# Nanobody substitutions against an Actinomycetes nitroreductase family deazaflavin-dependent oxidoreductase

Target sequence: MADLFVNVLRGHQWLYEKSGGLVGHRLLFGNPTLLLRTVGRKSGKDRTNALTYARDGKDYLVTASNGGSVRPPGWLANVKAKGDCEIQVGSERIAVTGRATYPDDPEYARRWALVDKVNGGRYSAYQEKTSRPIAVVVLSPR

Starting nanobody, numbered sequentially along the chain: QVQLVESGGGLVQVGGSLRLSCVVSGSVSNLGLMGWYRQAPGKRREMVADIISKRIIAYAGSVKGRFTISRDNAKKTSYLQMNNVKPEDTGVYYCRLVYGGDYWGQGTQVTVSS

This is the structural model for those sequences.
């Protein structure tokens, strides 16, 4: 069962990438999805992750939930190492600067509300499974 | 469907203590991010404290060390223990819950008098 879910996510990302964003923008759970493109912190290689997003004015918000795992997702470290990265929303590629935020940010609860609503409360459920604070990453167009 | 009801507000002397409670009712299975916010007359509503778990808690700088947020998941209740209160703590205190949605209580008045 766990491998099926991972394979579904990989298939969604593949379709999104191969179609140039024409297919897959809302495939999994009906949620709006972007492709986040980063450079691997250790490897130097290009990495791509399909992530649910919310809008906050001009910014895009993504959540470093890693499904509630005790470890944050690897892409978070990449964004922290090099904040300048690229997203793809549908067919549009956008240069952004990423910034991780945590509960000590006065705007964290407001941004959390935006992303959690898009995901139907799933991030709140994930947060219950881990003691690490789940980052909300603000992706600001350059 | 989801209601938040604050209680425990009232008049408290400078340097005194007060405990606010917020009971969540309705169709929510678990508590998510819960918070306490306040609004003084003529000012914007501001964050006082947020709690996600026993280990993930944030406070506004102005209340750190004096206020303590906690929660009891079994009772679906959040608490704000206010100690060593100051005149600037006067305002309406609102409970907040974020779980799939963003829910607010009606508020409870806290008045700090000398």
């Amino acid at each position: 069962m766990a491998d099926l879910f991972v394979n579904v996510l990989r298939g969604h990302q593949w379709l999104y990438e191969k179609s140039g964003g024409l297919v897959g923008h809302r495939l999994l759970f009906g949620n709006p999805t972007l492709l986040l493109r980063t450079v691997g912190r250790k490897s130097g290689k290009d990495r791509t992750n399909a992530l649910t997003y919310a809008r906050d004015g001009k910014d895009y918000l993504v959540t470093a939930s890693n499904g509630g795992s005790v470890r944050p997702p690897g892409w978070l470290a990449n964004v922290k190492a090099k904040g300048d990265c690229e997203i793809q929303v549908g067919s549009e590629r956008i240069a952004v600067t990423g910034r991780a935020t945590y509960p000590d940010d006065p705007e964290y609860a407001r941004r959390w509300a935006l992303v959690d609503k898009v995901n139907g409360g799933r991030y709140s459920a994930y947060q219950e499974k881990t003691s690490r604070p789940i980052a909300v990453v603000v992706l600001s167009p350059r | 469907q989801v209601q938040l009801v604050e209680s425990g507000g009232g008049l408290v002397q400078v340097g005194g203590s007060l405990r606010l409670s917020c009971v969540v009712s309705g169709s929510v299975s678990n508590l998510g991010l819960m918070g306490w916010y306040r609004q003084a007359p003529g000012k914007r509503r501001e964050m006082v404290a947020d709690i996600i778990s026993k280990r993930i808690i944030a406070y506004a700088g102005s209340v750190k060390g004096r206020f303590t947020i906690s929660r009891d998941n079994a009772k679906k209740t959040s608490y704000l223990q206010m100690n060593n209160v100051k005149p600037e703590d006067t305002g309406v205190y609102y409970c907040r819950l974020v779980y799939g949605g963003d829910y607010w209580g009606q508020g409870t008045q806290v008045t700090v008098s000398s």

All structures and outcomes described here were computed, and none was measured.

## The CDR loops and the helical face

The first variant, I56M+R96L+V98H, replaced binder residues that lay against target P103 and P133 (I56), A109 (R96), and W112 and A113 (V98). It was predicted to be severely damaging relative to the starting design. No reliable binding geometry emerged, and no single substitution could be blamed.

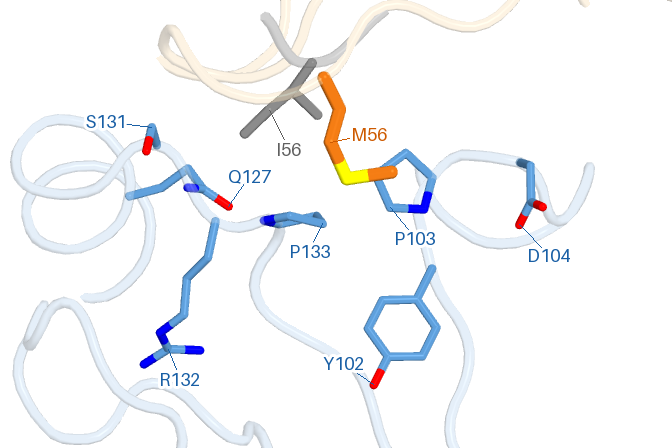
I56M near target P103 and P133, with the old side chain gray, the new one orange and target residues blue. The close-ups each come from a single predicted structure, whose polar contacts are dashed; the text goes by what most predictions agree on, which may be fewer bonds.

In L31R+D50E+A58S, the original residues grazed target E128, grazed A109 and rested on P103, respectively. The prediction was strongly damaging. The nanobody could not be placed with confidence, so contacts offered no explanation.

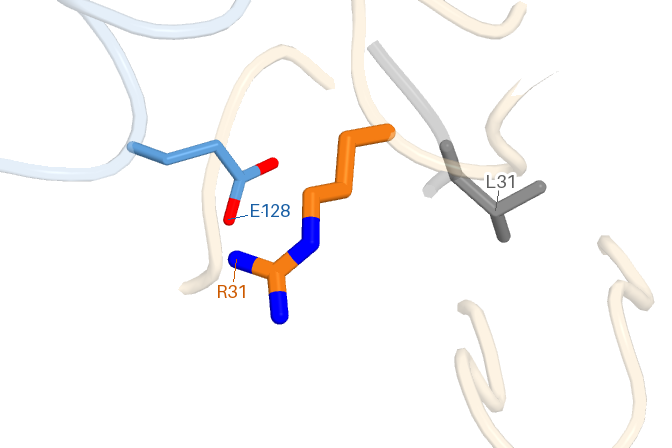
L31R beside target E128.

V98F changed only the CDR3 valine seated against target W112 and A113. This was predicted to be highly damaging. The modelled complex was uncertain, but a phenyl ring was probably too bulky for a position so close to the helix.

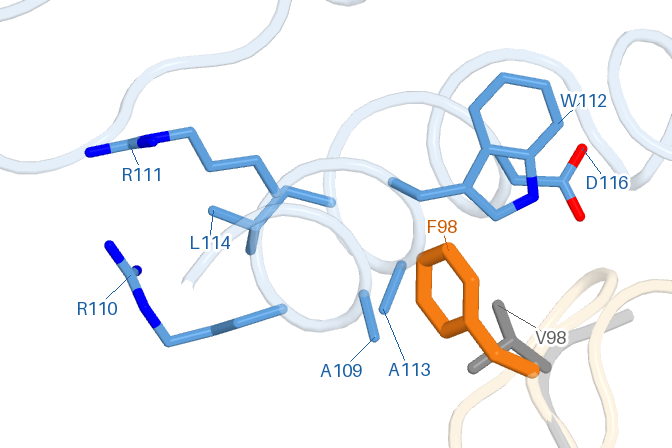
V98F facing target A109, W112 and A113.

N30S+L33F+V98I altered the same valine and two CDR1 residues: N30, against target E128, and L33, against target Y108, A109 and W112. The variant was predicted to be advantageous and replaced the starting design as the incumbent. S30 formed a hydrogen bond to target E128, and F33 kept the leucine's partners. I98 added target A109 and a backbone hydrogen bond to S124, although binder A58 and R96 lost their packing. Modestly larger nonpolar side chains may have covered the helix better, but the contributions were not isolated.

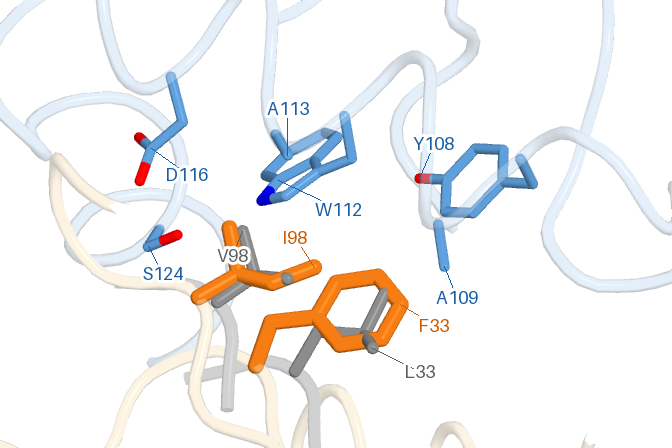
V98I and L33F with target Y108, A109, W112, A113 and S124.

## CDR2 and the proline-bearing loops

I52T+I56L+D102N involved I52, which touched target P103 and Q127; I56, which spanned target P103 and S131 to P133; and D102, which met target A113. Against the incumbent, it was predicted to be very damaging. No dependable complex was obtained. A smaller, polar residue at position 52 might have weakened the packing, though either accompanying substitution could have been responsible.

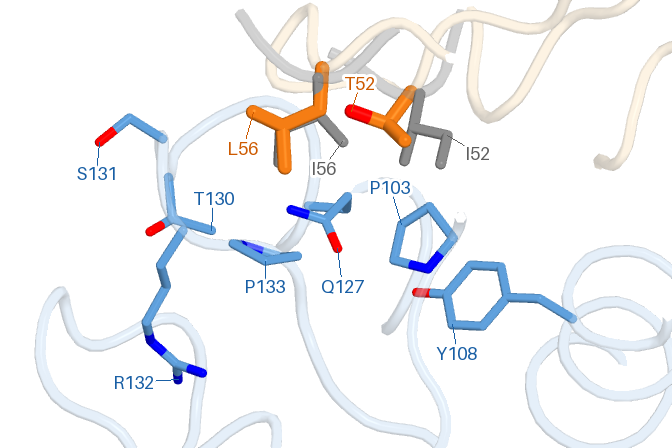
I56L and I52T among target P103, Q127, R132 and P133.

Before G32A+S53H+R96Y, G32 made a backbone hydrogen bond to target E128, S53 skimmed target Q127, E128 and T130, and R96 brushed target A109 and R110. A severely damaging effect was predicted. The placement became unreliable, leaving crowding by the enlarged residues 32 and 53 as a conjecture.

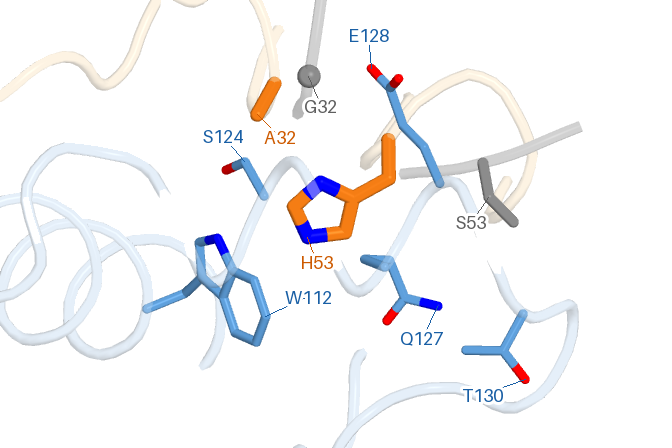
S53H and G32A near target Q127, E128 and T130.

I57T replaced a residue with no persistent target contact. It was predicted to be tolerated, with essentially no change, and was not carried forward. The threonine also stayed clear of the target, which probably explained the indifference.

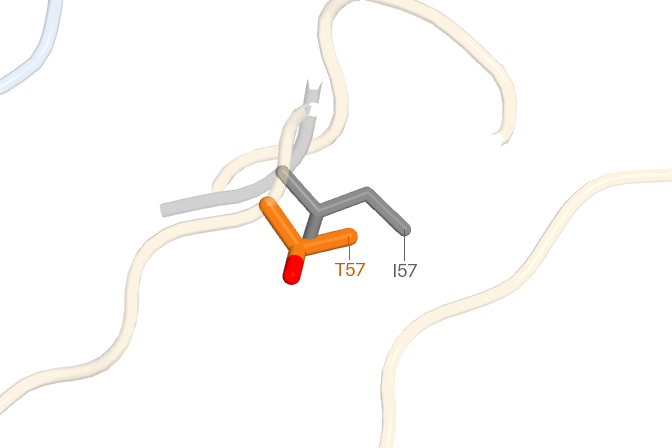
I57T, with no target residue near enough to be drawn.

M34A+I52L+R55K combined changes at M34, which lacked a steady contact, I52, on target P103 and Q127, and R55, at the edge of target S131. Predicted to be advantageous, it became the incumbent. L52 additionally reached target Y108 and K55 settled against S131, while A34 remained outside the interface and I56 lost its packing on target P103. Leucine's branching, one carbon farther from the backbone, may have suited this surface, although the gain belonged to the combination.

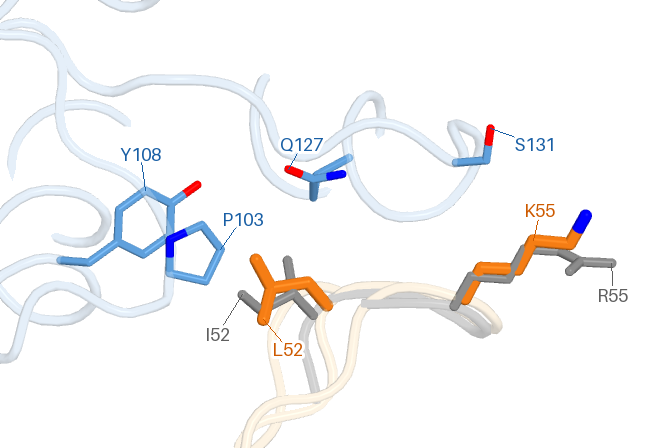
I52L and R55K with target P103, Y108, Q127 and S131.

## CDR3 and its neighbours around target W112 and S124

L52Y+K55Y+I98N replaced the new leucine (on target P103, Y108 and Q127), the lysine (on S131) and I98 (on A109, W112, A113 and S124). It was predicted to be strongly damaging. No trustworthy arrangement was found. A polar amide against the nonpolar helical patch was a plausible cause, as was the bulk of the tyrosines.

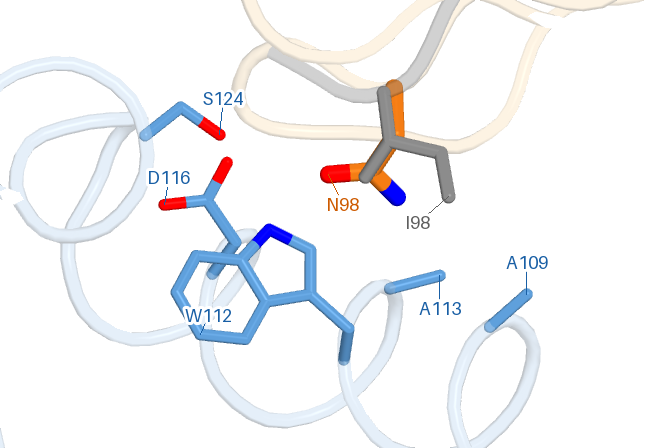
I98N near target A109, W112, A113 and S124.

In G32A+L52A+Y99R, the glycine had lightly touched target S124 and E128, the leucine had covered P103, Y108 and Q127, and the tyrosine had leaned on S124 and A125. The predicted result was heavily damaging. A32 kept the glycine's faint contacts, but A52 merely grazed target Q127, and R99 made only glancing contacts. The hydrogen bond from S30 to target E128 also disappeared, along with packing by binder S53 and I56. Reduced contact at positions 52 and 99 probably loosened the wider interface.

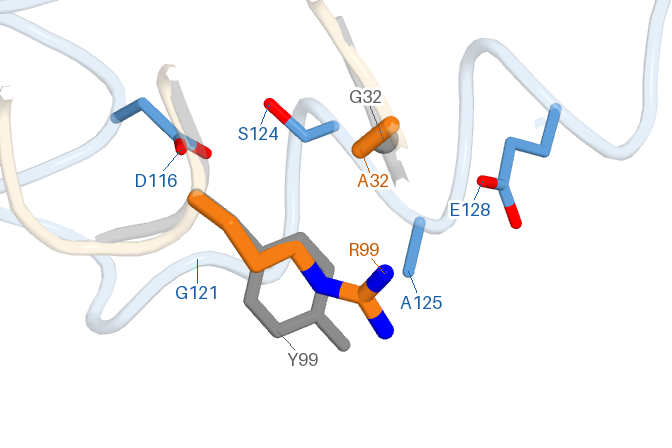
Y99R and G32A with target D116, S124, A125 and E128.

R96I+I98V+Y99A lay entirely within CDR3, where R96 brushed target A109 and R110, I98 covered the patch around target W112, and Y99 met target S124 and A125. It was predicted to be very damaging, and the binding geometry was unresolved. Shortening two adjacent contact residues may have removed too much packing surface.

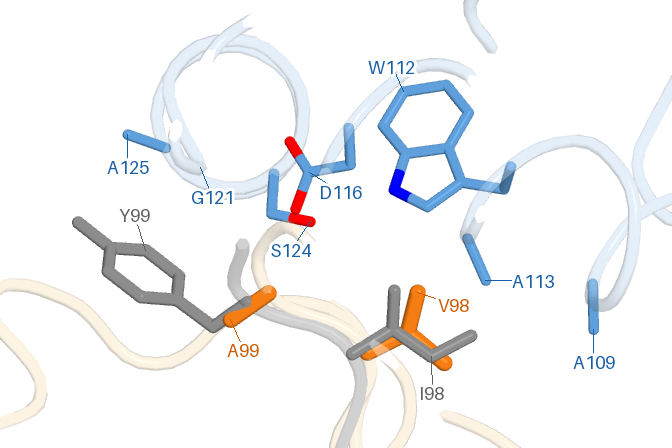
I98V and Y99A beside target W112, A113, S124 and A125.

F33H+R96W+G100Y replaced the phenylalanine on target Y108, A109 and W112, the arginine bordering target A109 and R110, and a glycine with a backbone hydrogen bond to target D116. The combination was predicted to be severely damaging. Without a credible complex, greater polarity at position 33 could not be distinguished from added bulk in CDR3.

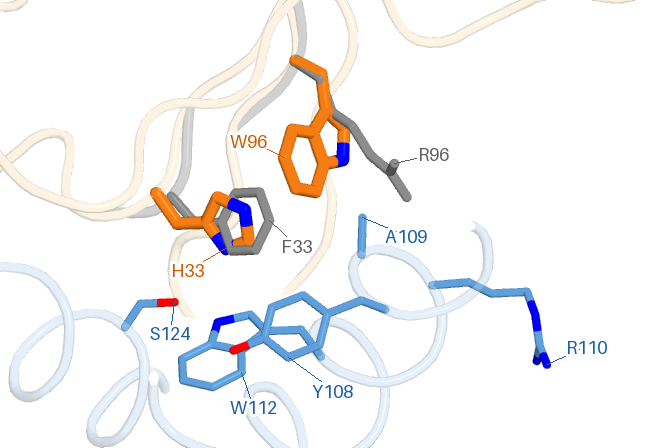
F33H and R96W near target Y108, A109, R110 and W112.

G100D changed only the glycine bonded to target D116. Even alone, it was predicted to be highly damaging, and it gave no reliable placement. The carboxylate might have repelled target D116. Alternatively, the loop may have needed glycine's small size or flexibility, which would also fit the variant containing G100Y.

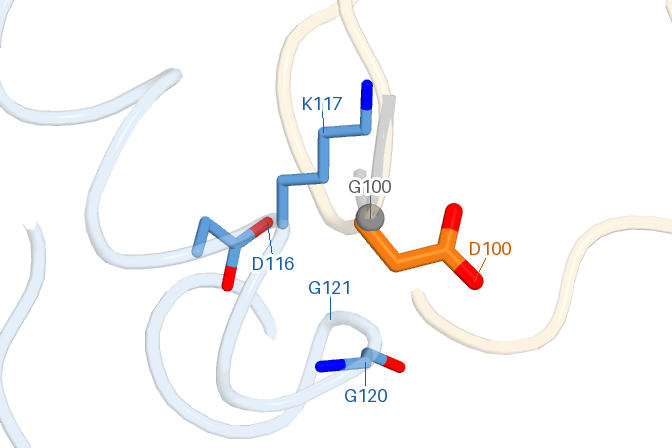
G100D with target D116, K117, G120 and G121.

## CDR1 and CDR2 between target P103 and E128

G32H+F33I+I56H affected G32, just touching target S124 and E128; F33, on target Y108, A109 and W112; and I56, along target S131 to P133. A strongly damaging outcome was predicted. H32 packed against target W112, S124 and Q127, I33 lost target Y108, and H56 moved to target P103 and D104. Binder K54 gained contacts with target E128, but S30 traded its hydrogen bond for packing, and L52 left target Y108 and Q127. The nanobody appeared to have shifted, with the new contacts failing to compensate for those lost.

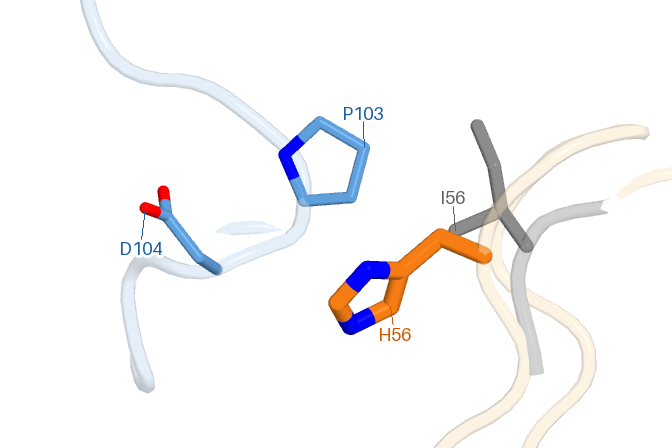
I56H beside target P103 and D104.

A58V enlarged a CDR2 alanine that had no steady target contact in the incumbent. The substitution was predicted to be advantageous and was retained. V58 reached target P103, suggesting that its additional methyl groups closed a small gap beside the nonpolar proline ring.

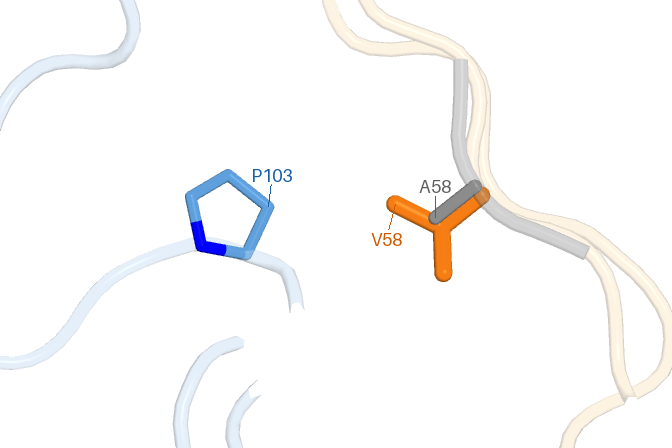
A58V next to target P103.

S30N+L52I+V58A restored starting residues where S30 bonded to target E128, L52 covered target P103, Y108 and Q127, and V58 touched target P103. This was predicted to be heavily damaging. I52 kept the leucine's partners, but N30 only grazed target A125 and E128, and A58 lost contact. Binder S53 and I56 also lost packing on target E128 and R132, respectively. The missing hydrogen bond and proline contact probably contributed, the latter consistent with A58V alone.

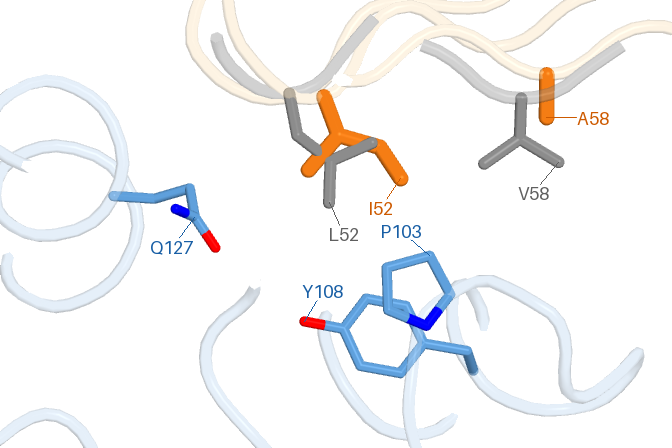
L52I and V58A with target P103, Y108 and Q127.

## The interface as a whole

The best design carried N30S+L33F+M34A+I52L+R55K+A58V+V98I. It was predicted to be strongly advantageous over the starting nanobody, and its interface was modelled with confidence.

Final sequence: QVQLVESGGGLVQVGGSLRLSCVVSGSVSSLGFAGWYRQAPGKRREMVADILSKKIIVYAGSVKGRFTISRDNAKKTSYLQMNNVKPEDTGVYYCRLIYGGDYWGQGTQVTVSS

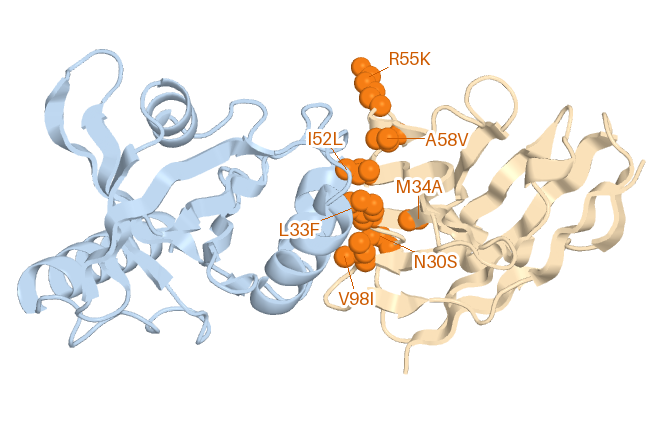
The final complex, with the target pale blue, the binder pale orange and side chains differing from the start as orange spheres.

The predictions favored closely fitted nonpolar side chains on two target patches. On the helix bearing Y108, A109, W112 and A113, these were binder F33 and a medium-sized aliphatic residue, I98. Around target P103 and P133, they were binder L52, I56 and V58, with only the valine's benefit shown in isolation.

Around these patches, the favored design engaged target E128 through hydrogen bonds from S30 and framework N73 and a salt bridge from framework R71. Binder S53 bonded to the backbone of target T130, and G100 made a backbone hydrogen bond to target D116. Binder K55, Y99 and D102 rested on target S131, S124 and A113, respectively.

The predictions most directly disfavored phenylalanine at binder position 98 and aspartate at 100. Less certainly, because the substitutions came in groups, they argued against replacing G32 or Y99, shrinking L52, or introducing polar residues on either nonpolar patch.